# Antibody Fv variants against addiction module toxin RelE

The target was addiction module toxin RelE: MFVLKPTNQFDKDIKLMKKRSAKNINLIKDFLFKLEIDGVSGIDKKHRPHKLVGNYKDNWEAHIKPDLLIIWFEITEEKEIILLRVGTHSDLF

The starting Fv, numbered sequentially along each chain: VH: QVQLVQSGAEVKKPGASVKVSCKAFGYTFTDSTIHWVRQAPGQGLEWVGWIKADVGVTNYAQKFQGRVTMTRDTSISTAYMELSRLRSDDTAVYYCARQELKEAYFDIWGQGTMVTVSS VL: DIQMTQSPSSVSASVGDRVTIACRASESIEGSLNWYQQRPGKAPQLLIYAATNLHSGVPSRFSGSGSGTDFTLTINSLQPEDFATYYCQQYDDLPMTFGGGTKLEIK

Backbone model:
Amino acid sequence: MFVLKPTNQFDKDIKLMKKRSAKNINLIKDFLFKLEIDGVSGIDKKHRPHKLVGNYKDNWEAHIKPDLLIIWFEITEEKEIILLRVGTHSDLF
Amino acid sequence: QVQLVQSGAEVKKPGASVKVSCKAFGYTFTDSTIHWVRQAPGQGLEWVGWIKADVGVTNYAQKFQGRVTMTRDTSISTAYMELSRLRSDDTAVYYCARQELKEAYFDIWGQGTMVTVSS
Amino acid sequence: DIQMTQSPSSVSASVGDRVTIACRASESIEGSLNWYQQRPGKAPQLLIYAATNLHSGVPSRFSGSGSGTDFTLTINSLQPEDFATYYCQQYDDLPMTFGGGTKLEIK
């Protein structure tokens, strides 16, 4: 349903995660599959998807794991999702 | 310096509610997630849930879902945990603990609040 | 839920001894493990984060090792202030869970 468009930074984040954890890569793939179907509406509430505030206003954040975060932006009219970041708290902040 | 200060001990009857406060000092409260962890007398540590201080988003352990409410007031840098329909097995010390934005651990803990539920 | 099993539940040791505490997860948590120290009547304090990293201000006689399901906390040359209860804690999945604790007592 949605087209997922990773940024260059998201691709770098994924390359780093591949070196660290095959488990996390699989969890990210599962999350992205559901995100592709219905955007944030397809994401289980357990991941607590929410919009960020301040400088990242209107970007979405969810917890794939307690210390595995994903940040994205939805362009609903175009059925597009821009994948911005994925990583641990220390990777992203 | 950096610290979390909790409200005082409470004695409650079964069926009542308790609201524990956790005031932050010495850091930017909104840069943190506040976790609540409890410890029954002579027992280990049990995670209750968290609240993100900036956005107020919460996540509760399933066993507390429907009985616990976590809130915060950013104007006074204070987090709250309210537990309703208390039972004797809710008797515990309740801790708040900080997870700073950049980290995945609890580096600063409050002193704890003893909640005693007795009939 | 991910269960965390600590062993032993208690250990008696003397100042200067080397002590090793084990923590086992019911499934792989890779390196998502913290260690806390709790002195009687006090809140827990962080010792080790991400299985192996010493928290700021923690003495170098403490070390953490392991990955996957099997983890250890080692205290070299025990000091009087080290007599406390030690907890491992996983943050790989919610709910976050703690081990049952290991009480370290003076012999």
């Amino acid at each position: 349903m949605f087209v997922l468009k990773p940024t260059n930074q998201f691709d770098k984040d994924i390359k780093l995660m591949k070196k660290r954890s095959a488990k996390n890569i699989n969890l990210i793939k599962d999350f992205l599959f559901k995100l592709e179907i219905d955007g944030v509406s397809g994401i289980d509430k357990k991941h607590r998807p929410h919009k960020l505030v301040g400088n990242y206003k209107d970007n979405w954040e969810a917890h794939i794991k307690p210390d595995l975060l994903i940040i994205w932006f939805e362009i609903t009219e175009e059925k597009e999702i821009i994948l911005l970041r994925v990583g641990t708290h220390s990777d992203l902040f | 310096q950096v610290q979390l200060v909790q409200s005082g001990a409470e004695v409650k009857k079964p069926g009542a509610s308790v609201k524990v406060s956790c005031k932050a000092f010495g850091y930017t409260f909104t840069d943190s997630t506040i976790h609540w962890v409890r410890q029954a007398p002579g027992q280990g540590l049990e995670w209750v849930g968290w609240i993100k201080a900036d956005v107020g988003v919460t996540n509760y352990a399933q066993k507390f879902q429907g009985r616990v409410t976590m809130t915060r007031d950013t104007s006074i840098s204070t987090a709250y945990m309210e537990l309703s329909r208390l039972r004797s097995d809710d008797t515990a010390v309740y801790y708040c603990a900080r997870q700073e934005l950049k980290e995945a651990y609890f580096d600063i803990w409050g002193q704890g609040t003893m909640v005693t539920v007795s009939s | 839920d991910i269960q965390m099993t600590q062993s032993p539940s208690s250990v008696s040791a003397s100042v200067g001894d080397r002590v090793t505490i084990a923590c086992r997860a019911s499934e792989s948590i890779e390196g998502s493990l913290n260690w806390y120290q709790q002195r009687p009547g006090k809140a827990p304090q962080l010792l080790i984060y991400a299985a192996t990293n010493l928290h700021s201000g923690v003495p170098s006689r403490f070390s953490g090792s392991g990955s996957g399901t099997d983890f250890t906390l080692t205290i070299n040359s025990l000091q009087p202030e080290d007599f406390a209860t030690y907890y491992c804690q996983q943050y790989d999945d919610l709910p976050m869970t703690f081990g049952g604790g290991t009480k370290l007592e003076i012999k």

Every structure and outcome here reflects a computed view of the interface, and none was measured in a laboratory.

## Design 1: light leucine 94 to tryptophan

With light leucine 94 changed to tryptophan, predicted binding improved over the starting design, the initial reference. Both side chains at this CDR-L3 position rested on target Pro66. The broad indole probably covered the proline ring better than leucine could, as aromatic faces often do. This design became the reference.

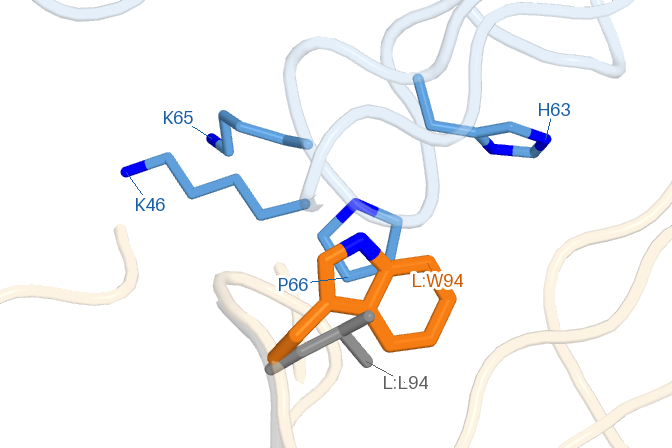
Light leucine 94 (gray) to tryptophan (orange), with target Lys46, His63, Lys65 and Pro66 in blue. Each close-up shows one of several predicted models, with close polar atoms joined by dashes; the text counts only contacts that most of the models share.

## Design 2: heavy lysine 52 to histidine, heavy lysine 102 to glutamine

Changing heavy lysine 52 to histidine and heavy lysine 102 to glutamine was predicted to lower binding sharply. In CDR-H2, Lys52 had formed a salt bridge with target Glu61 and a hydrogen bond to target His63. In CDR-H3, Lys102 had lain against target Phe93 and bonded backbone to backbone with target Ser90. The variant could not be placed reliably, so loss of the salt bridge was only a possible cause.

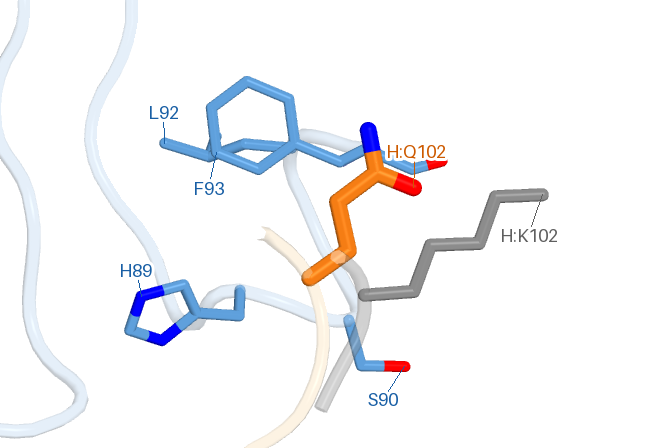
Heavy lysine 102 to glutamine, overlaid on the reference pose, with target His89, Ser90, Leu92 and Phe93.

## Design 3: heavy glutamate 103 to asparagine, light methionine 96 to leucine

Heavy glutamate 103 to asparagine, with light methionine 96 to leucine, produced tighter predicted binding. Heavy position 103 in CDR-H3 only grazed target His89 before and after, whereas Leu96 in CDR-L3 settled against target Pro66, which methionine had hardly reached. Closer nonpolar packing may have helped, though the removal of a negative charge could also have contributed. Both changes entered the reference.

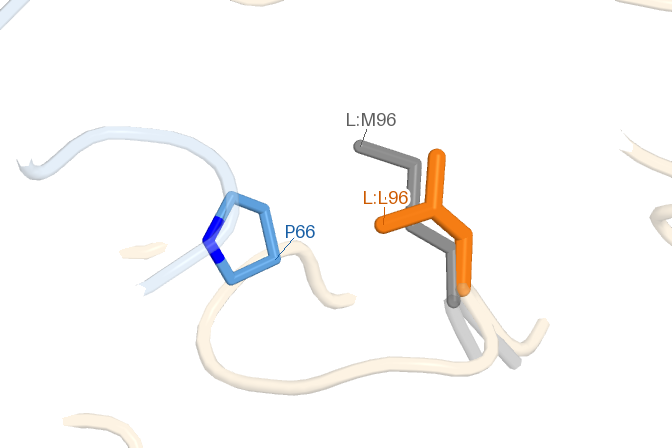
Light methionine 96 to leucine, with target Pro66.

## Design 4: heavy valine 55 to proline, light aspartate 92 to serine

The binder bearing heavy valine 55 to proline and light aspartate 92 to serine was predicted to engage RelE far less tightly than the reference. Asp92 in CDR-L3 had formed salt bridges with target Lys23 and Lys65, which a neutral serine could not replace. In CDR-H2, proline leaned on target His50 where valine had met target Val53. The missing charge pairs were a likely cost, but neither change was tested alone.

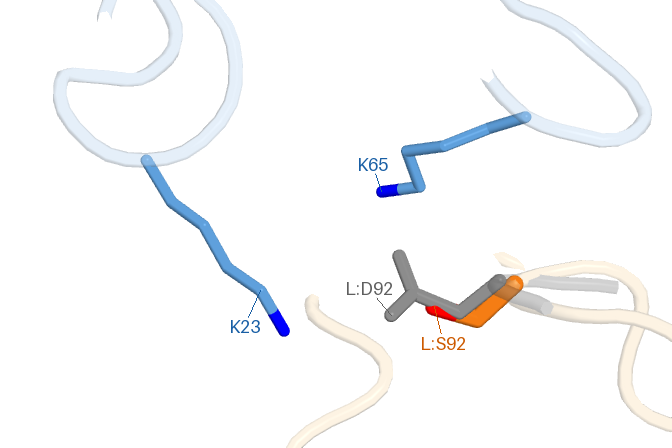
Light aspartate 92 to serine, with target Lys23 and Lys65.

## Design 5: light histidine 55 to tyrosine

Changing light histidine 55 to tyrosine did essentially nothing to predicted binding. Neither residue at this CDR-L2 position made lasting contact with RelE, and the reference kept histidine.

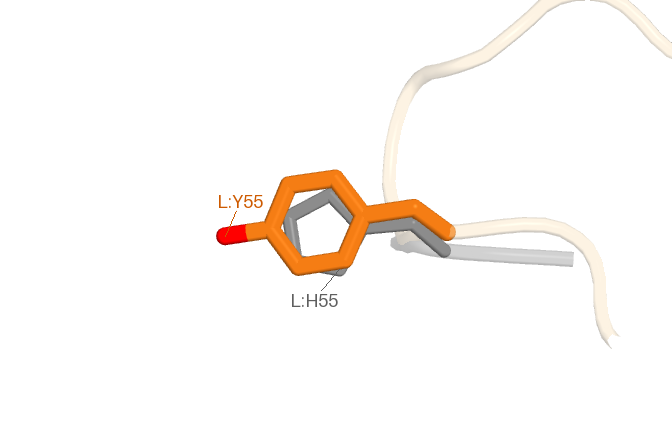
Light histidine 55 to tyrosine, with no target residue near enough to draw.

## Design 6: light glutamate 30 to aspartate

With light glutamate 30 changed to aspartate, predicted binding held steady against the reference. Glu30 in CDR-L1 had hydrogen-bonded to target Ser21, while the shorter aspartate only brushed target Ser21 and Lys23. That bond seemed dispensable, at least while the negative charge remained. Glutamate was retained.

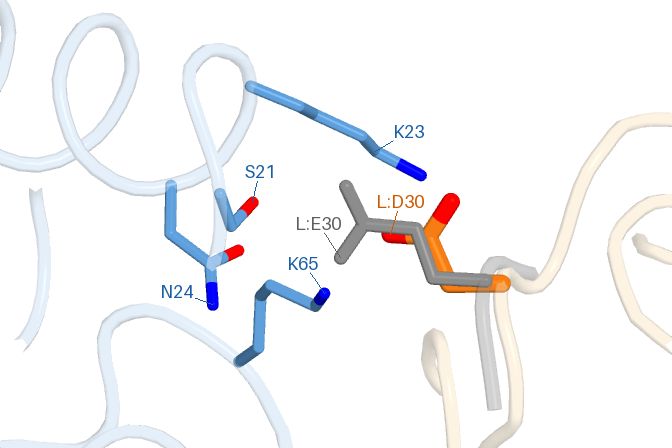
Light glutamate 30 to aspartate, with target Ser21, Lys23, Asn24 and Lys65.

## Design 7: heavy alanine 104 to aspartate

Changing heavy alanine 104 to aspartate lowered predicted binding greatly. The small CDR-H3 alanine had fitted against target Asp67, so its replacement put two negative charges side by side. A hydrogen bond to target His89 appeared, but the backbone bond between heavy Lys102 and target Ser90 disappeared. Repulsion and a disturbed loop probably outweighed the new bond.

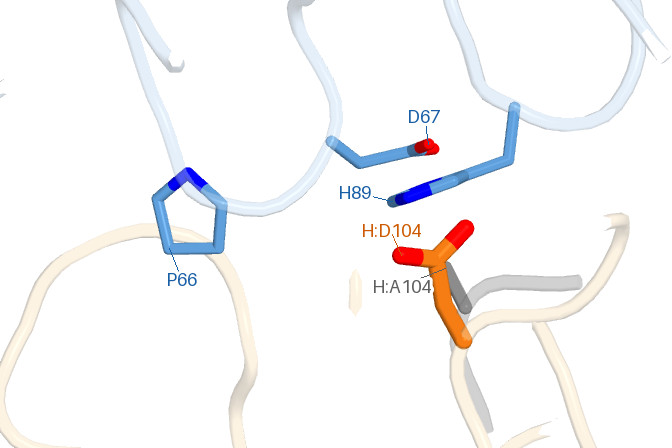
Heavy alanine 104 to aspartate, with target Pro66, Asp67 and His89.

## Design 8: heavy valine 55 to serine, heavy leucine 101 to threonine

Heavy valine 55 to serine, with heavy leucine 101 to threonine, produced weaker predicted binding. Serine gave up valine's packing on target Val53, and heavy Asn59 lost its hydrogen bond to target Arg48. Threonine in CDR-H3 still met target Phe93. Both changes reduced the nonpolar surface offered to hydrophobic target residues, so either could have been responsible.

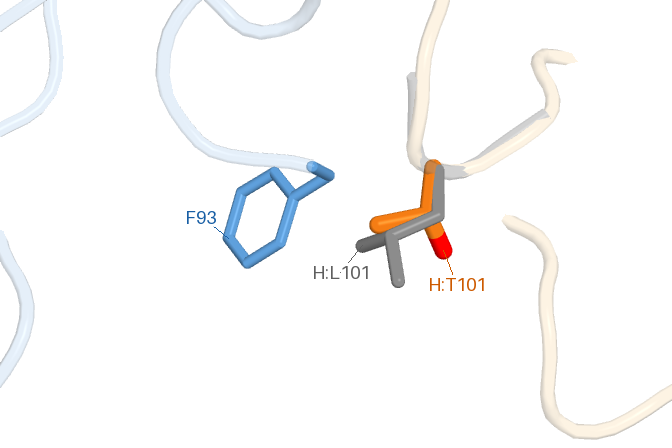
Heavy leucine 101 to threonine, with target Phe93.

## Design 9: light glutamate 30 to leucine

The binder bearing light glutamate 30 to leucine was expected to engage RelE less tightly than the reference. Leucine lost the hydrogen bond to target Ser21 and only skimmed that residue and target Asn24 and Lys65. Since aspartate had lost the same bond harmlessly, the likelier cost was removing an acid near the target's lysines.

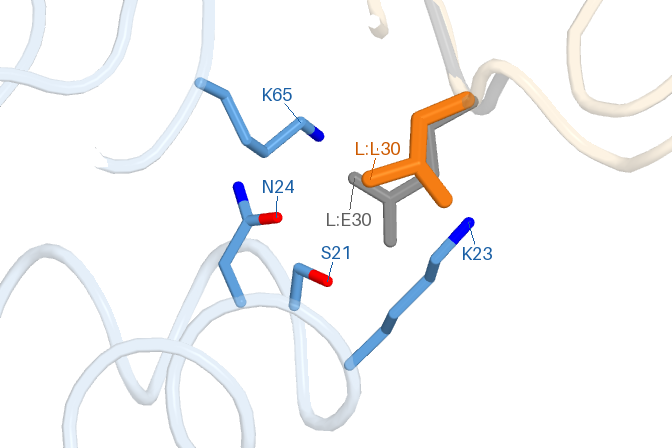
Light glutamate 30 to leucine, with target Ser21, Lys23, Asn24 and Lys65.

## Design 10: heavy valine 57 to asparagine, light aspartate 92 to histidine

The effect of heavy valine 57 to asparagine with light aspartate 92 to histidine was a steep reduction in predicted binding. Asparagine in CDR-H2 kept valine's contact with target His50 but not with target Arg48. Histidine offered a hydrogen bond to target Lys65 in place of aspartate's salt bridges, and the backbone of light Ser28 released target Lys23. Light Glu30 gained a salt bridge to target Lys65, apparently without making up the difference. As in design 4, this suggested a need for light Asp92 without isolating it.

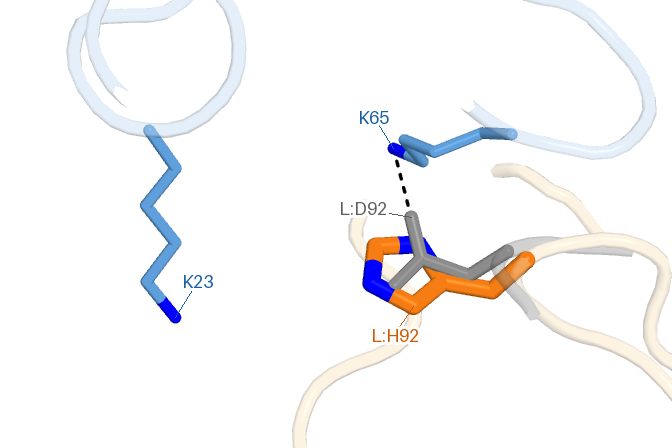
Light aspartate 92 to histidine, with target Lys23 and Lys65.

## Design 11: heavy aspartate 54 to phenylalanine

With heavy aspartate 54 changed to phenylalanine, predicted binding stayed about level with the reference. Either residue in CDR-H2 lay against target Val53. Light Glu30 gained contact with target Lys23, while heavy Asn59 lost its hydrogen bond to target Arg48. The ring brought no evident advantage and was not kept.

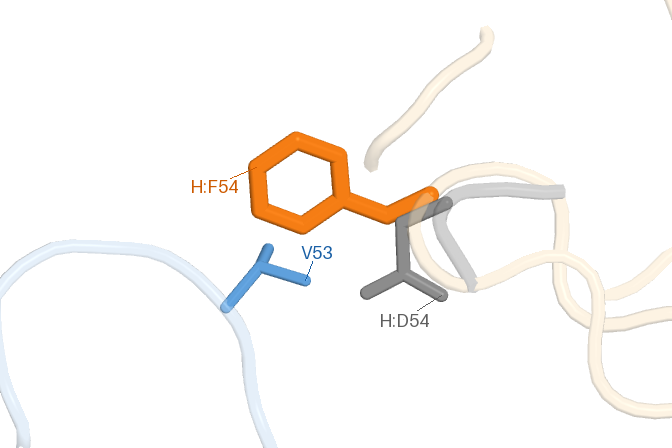
Heavy aspartate 54 to phenylalanine, with target Val53.

## Design 12: heavy glutamine 99 to phenylalanine

Changing heavy glutamine 99 to phenylalanine was predicted to lower binding severely. Both residues made only glancing contact with target His89, so the contacts did not explain the result. A rigid ring near the base of CDR-H3 may have altered the loop's shape.

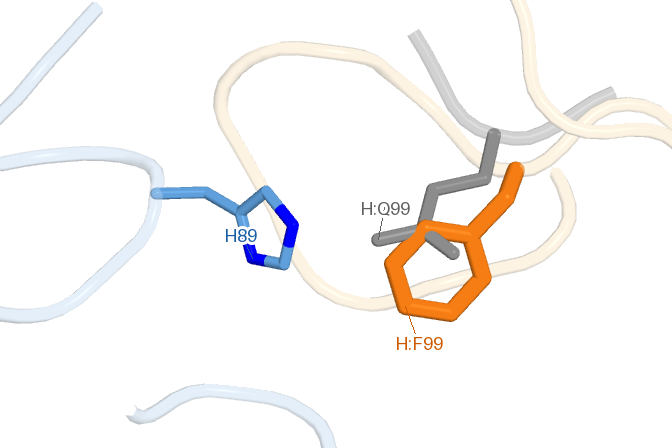
Heavy glutamine 99 to phenylalanine, with target His89.

## Design 13: heavy valine 57 to tryptophan, light aspartate 93 to isoleucine

Heavy valine 57 to tryptophan, with light aspartate 93 to isoleucine, produced much weaker predicted binding. The valine had nestled against target Arg48 and His50, while the CDR-L3 aspartate had scarcely reached target Pro66. Tryptophan may have been too bulky for its site, but with paired changes and no dependable model of the complex, the cause remained open.

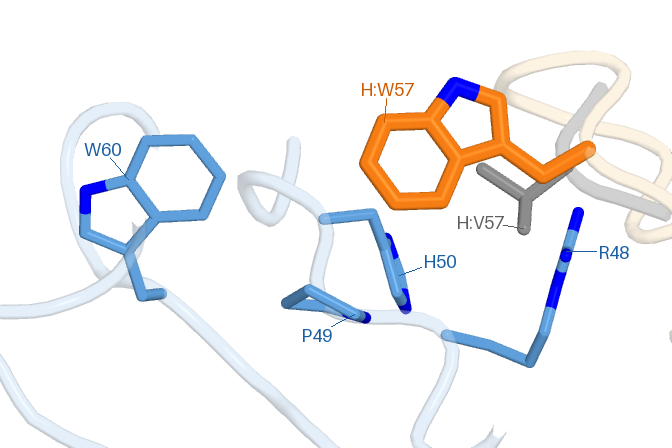
Heavy valine 57 to tryptophan, with target Arg48, Pro49, His50 and Trp60.

## Design 14: light glutamate 30 to tryptophan

The binder bearing light glutamate 30 to tryptophan was modelled as holding RelE less tightly than the reference. The indole lay against target Lys23, but the hydrogen bond to target Ser21 was gone, as was the backbone bond from light Ser28 to target Lys23. Taken with leucine and aspartate, this suggested that an acid suited the position better than hydrophobic bulk.

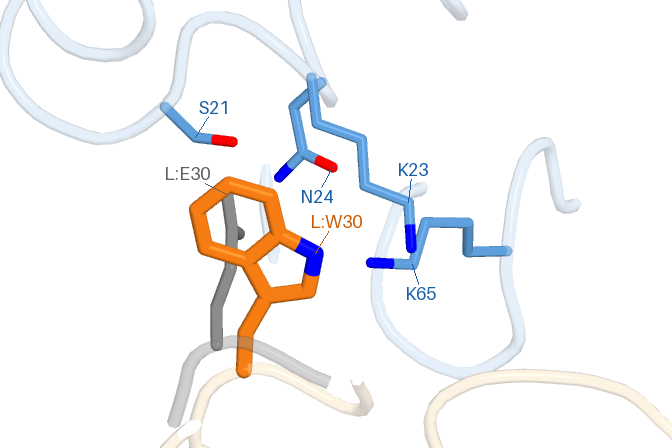
Light glutamate 30 to tryptophan, with target Ser21, Lys23, Asn24 and Lys65.

## Design 15: heavy threonine 33 to tyrosine, heavy leucine 101 to lysine

The effect of heavy threonine 33 to tyrosine with heavy leucine 101 to lysine was to improve predicted binding over the reference. Thr33 in CDR-H1 had made no consistent contact, whereas tyrosine reached target His63 and His89, packing against and hydrogen-bonding to both. Lysine preserved leucine's contact with target Phe93, presumably through its aliphatic stem.

Nearby, heavy Lys52 let go of target His63, heavy Trp50 shifted from target Arg48 to His63, and heavy Val55 gained contact with target His50. Tyrosine's reach and hydroxyl offered the readiest explanation, although lysine's share was not separated. Both changes entered the reference.

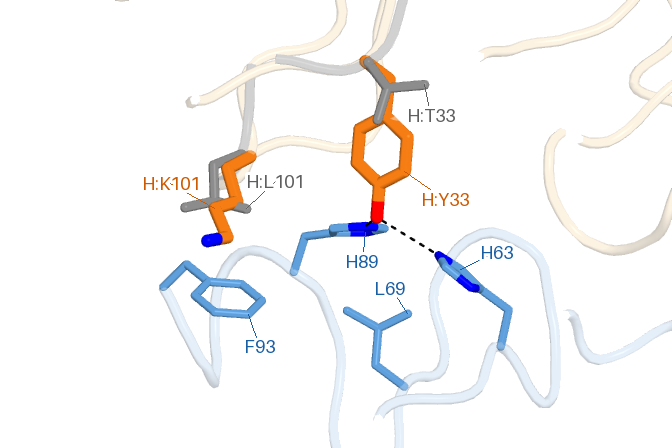
Heavy threonine 33 to tyrosine and heavy leucine 101 to lysine, with target His63, Leu69, His89 and Phe93.

## Design 16: heavy asparagine 59 to phenylalanine, light glutamate 30 to aspartate

With heavy asparagine 59 changed to phenylalanine and light glutamate 30 to aspartate, predicted binding held steady. Phenylalanine in CDR-H2 kept asparagine's packing on target Arg48 without its hydrogen bond, and aspartate again fell short of bonding to target Ser21. Neither bond appeared essential, and the reference stood.

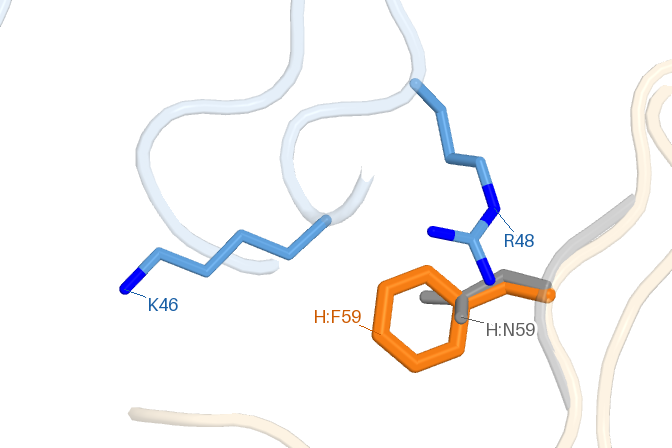
Heavy asparagine 59 to phenylalanine, with target Lys46 and Arg48.

## Design 17: heavy tyrosine 33 to asparagine, light serine 28 to tyrosine

Changing heavy tyrosine 33 to asparagine and light serine 28 to tyrosine lowered predicted binding drastically. The short asparagine lost the contacts with target His63 and His89, and heavy Lys101 came away from target Phe93. Heavy Lys52 returned to target His63, and Tyr28 in CDR-L1 bonded to target Lys23 through its backbone. The result fitted a central role for heavy Tyr33, though the light change may also have hurt.

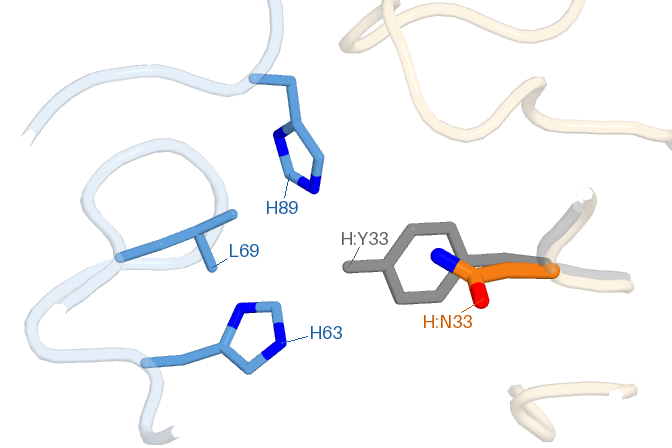
Heavy tyrosine 33 to asparagine, with target His63, Leu69 and His89.

## The final design and what RelE wants from a binder

Design 15 was the best overall, with a confidently modelled interface and far better predicted binding than the start. It carried the changes that introduced heavy Tyr33, Lys101 and Asn103 and light Trp94 and Leu96.

Its sequence: VH: QVQLVQSGAEVKKPGASVKVSCKAFGYTFTDSYIHWVRQAPGQGLEWVGWIKADVGVTNYAQKFQGRVTMTRDTSISTAYMELSRLRSDDTAVYYCARQEKKNAYFDIWGQGTMVTVSS VL: DIQMTQSPSSVSASVGDRVTIACRASESIEGSLNWYQQRPGKAPQLLIYAATNLHSGVPSRFSGSGSGTDFTLTINSLQPEDFATYYCQQYDDWPLTFGGGTKLEIK

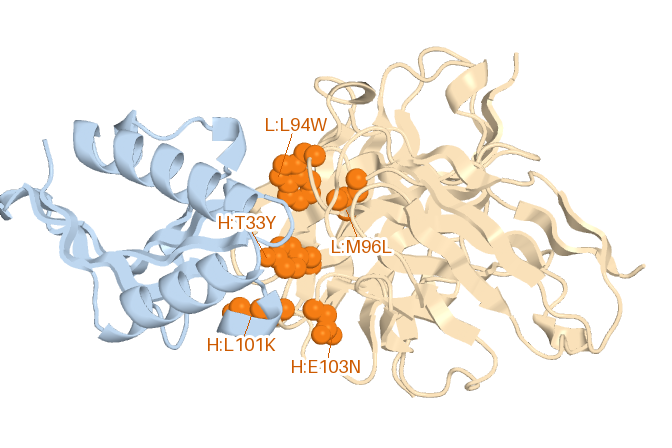
The final complex, with RelE pale blue, the binder pale orange and the side chains that differ from the start as orange spheres.

On the light chain, the predictions favored an aromatic at 94 and probably leucine at 96, both covering target Pro66. They also favored acids near target Lys23 and Lys65: aspartate at 92 for its salt bridges, and either glutamate or aspartate at 30.

On the heavy chain, they favored tyrosine at 33 to span target His63 and His89, lysine at 52 opposite target Glu61, and compact nonpolar residues at 55 and 57 against target Arg48, His50 and Val53. In CDR-H3, they favored side chains with ample aliphatic surface at 101 and 102 on target Phe93, and a small neutral residue at 104 beside target Asp67. Most of these preferences came from paired changes, leaving them less certain than those at light 30, light 94 and heavy 104.

The predictions argued against an acid at heavy 104, phenylalanine at heavy 99 and hydrophobic residues at light 30. Every design that replaced light Asp92, heavy Lys52, heavy Val57 or heavy Tyr33 was predicted to bind far more weakly, making those the residues to be most cautious about changing.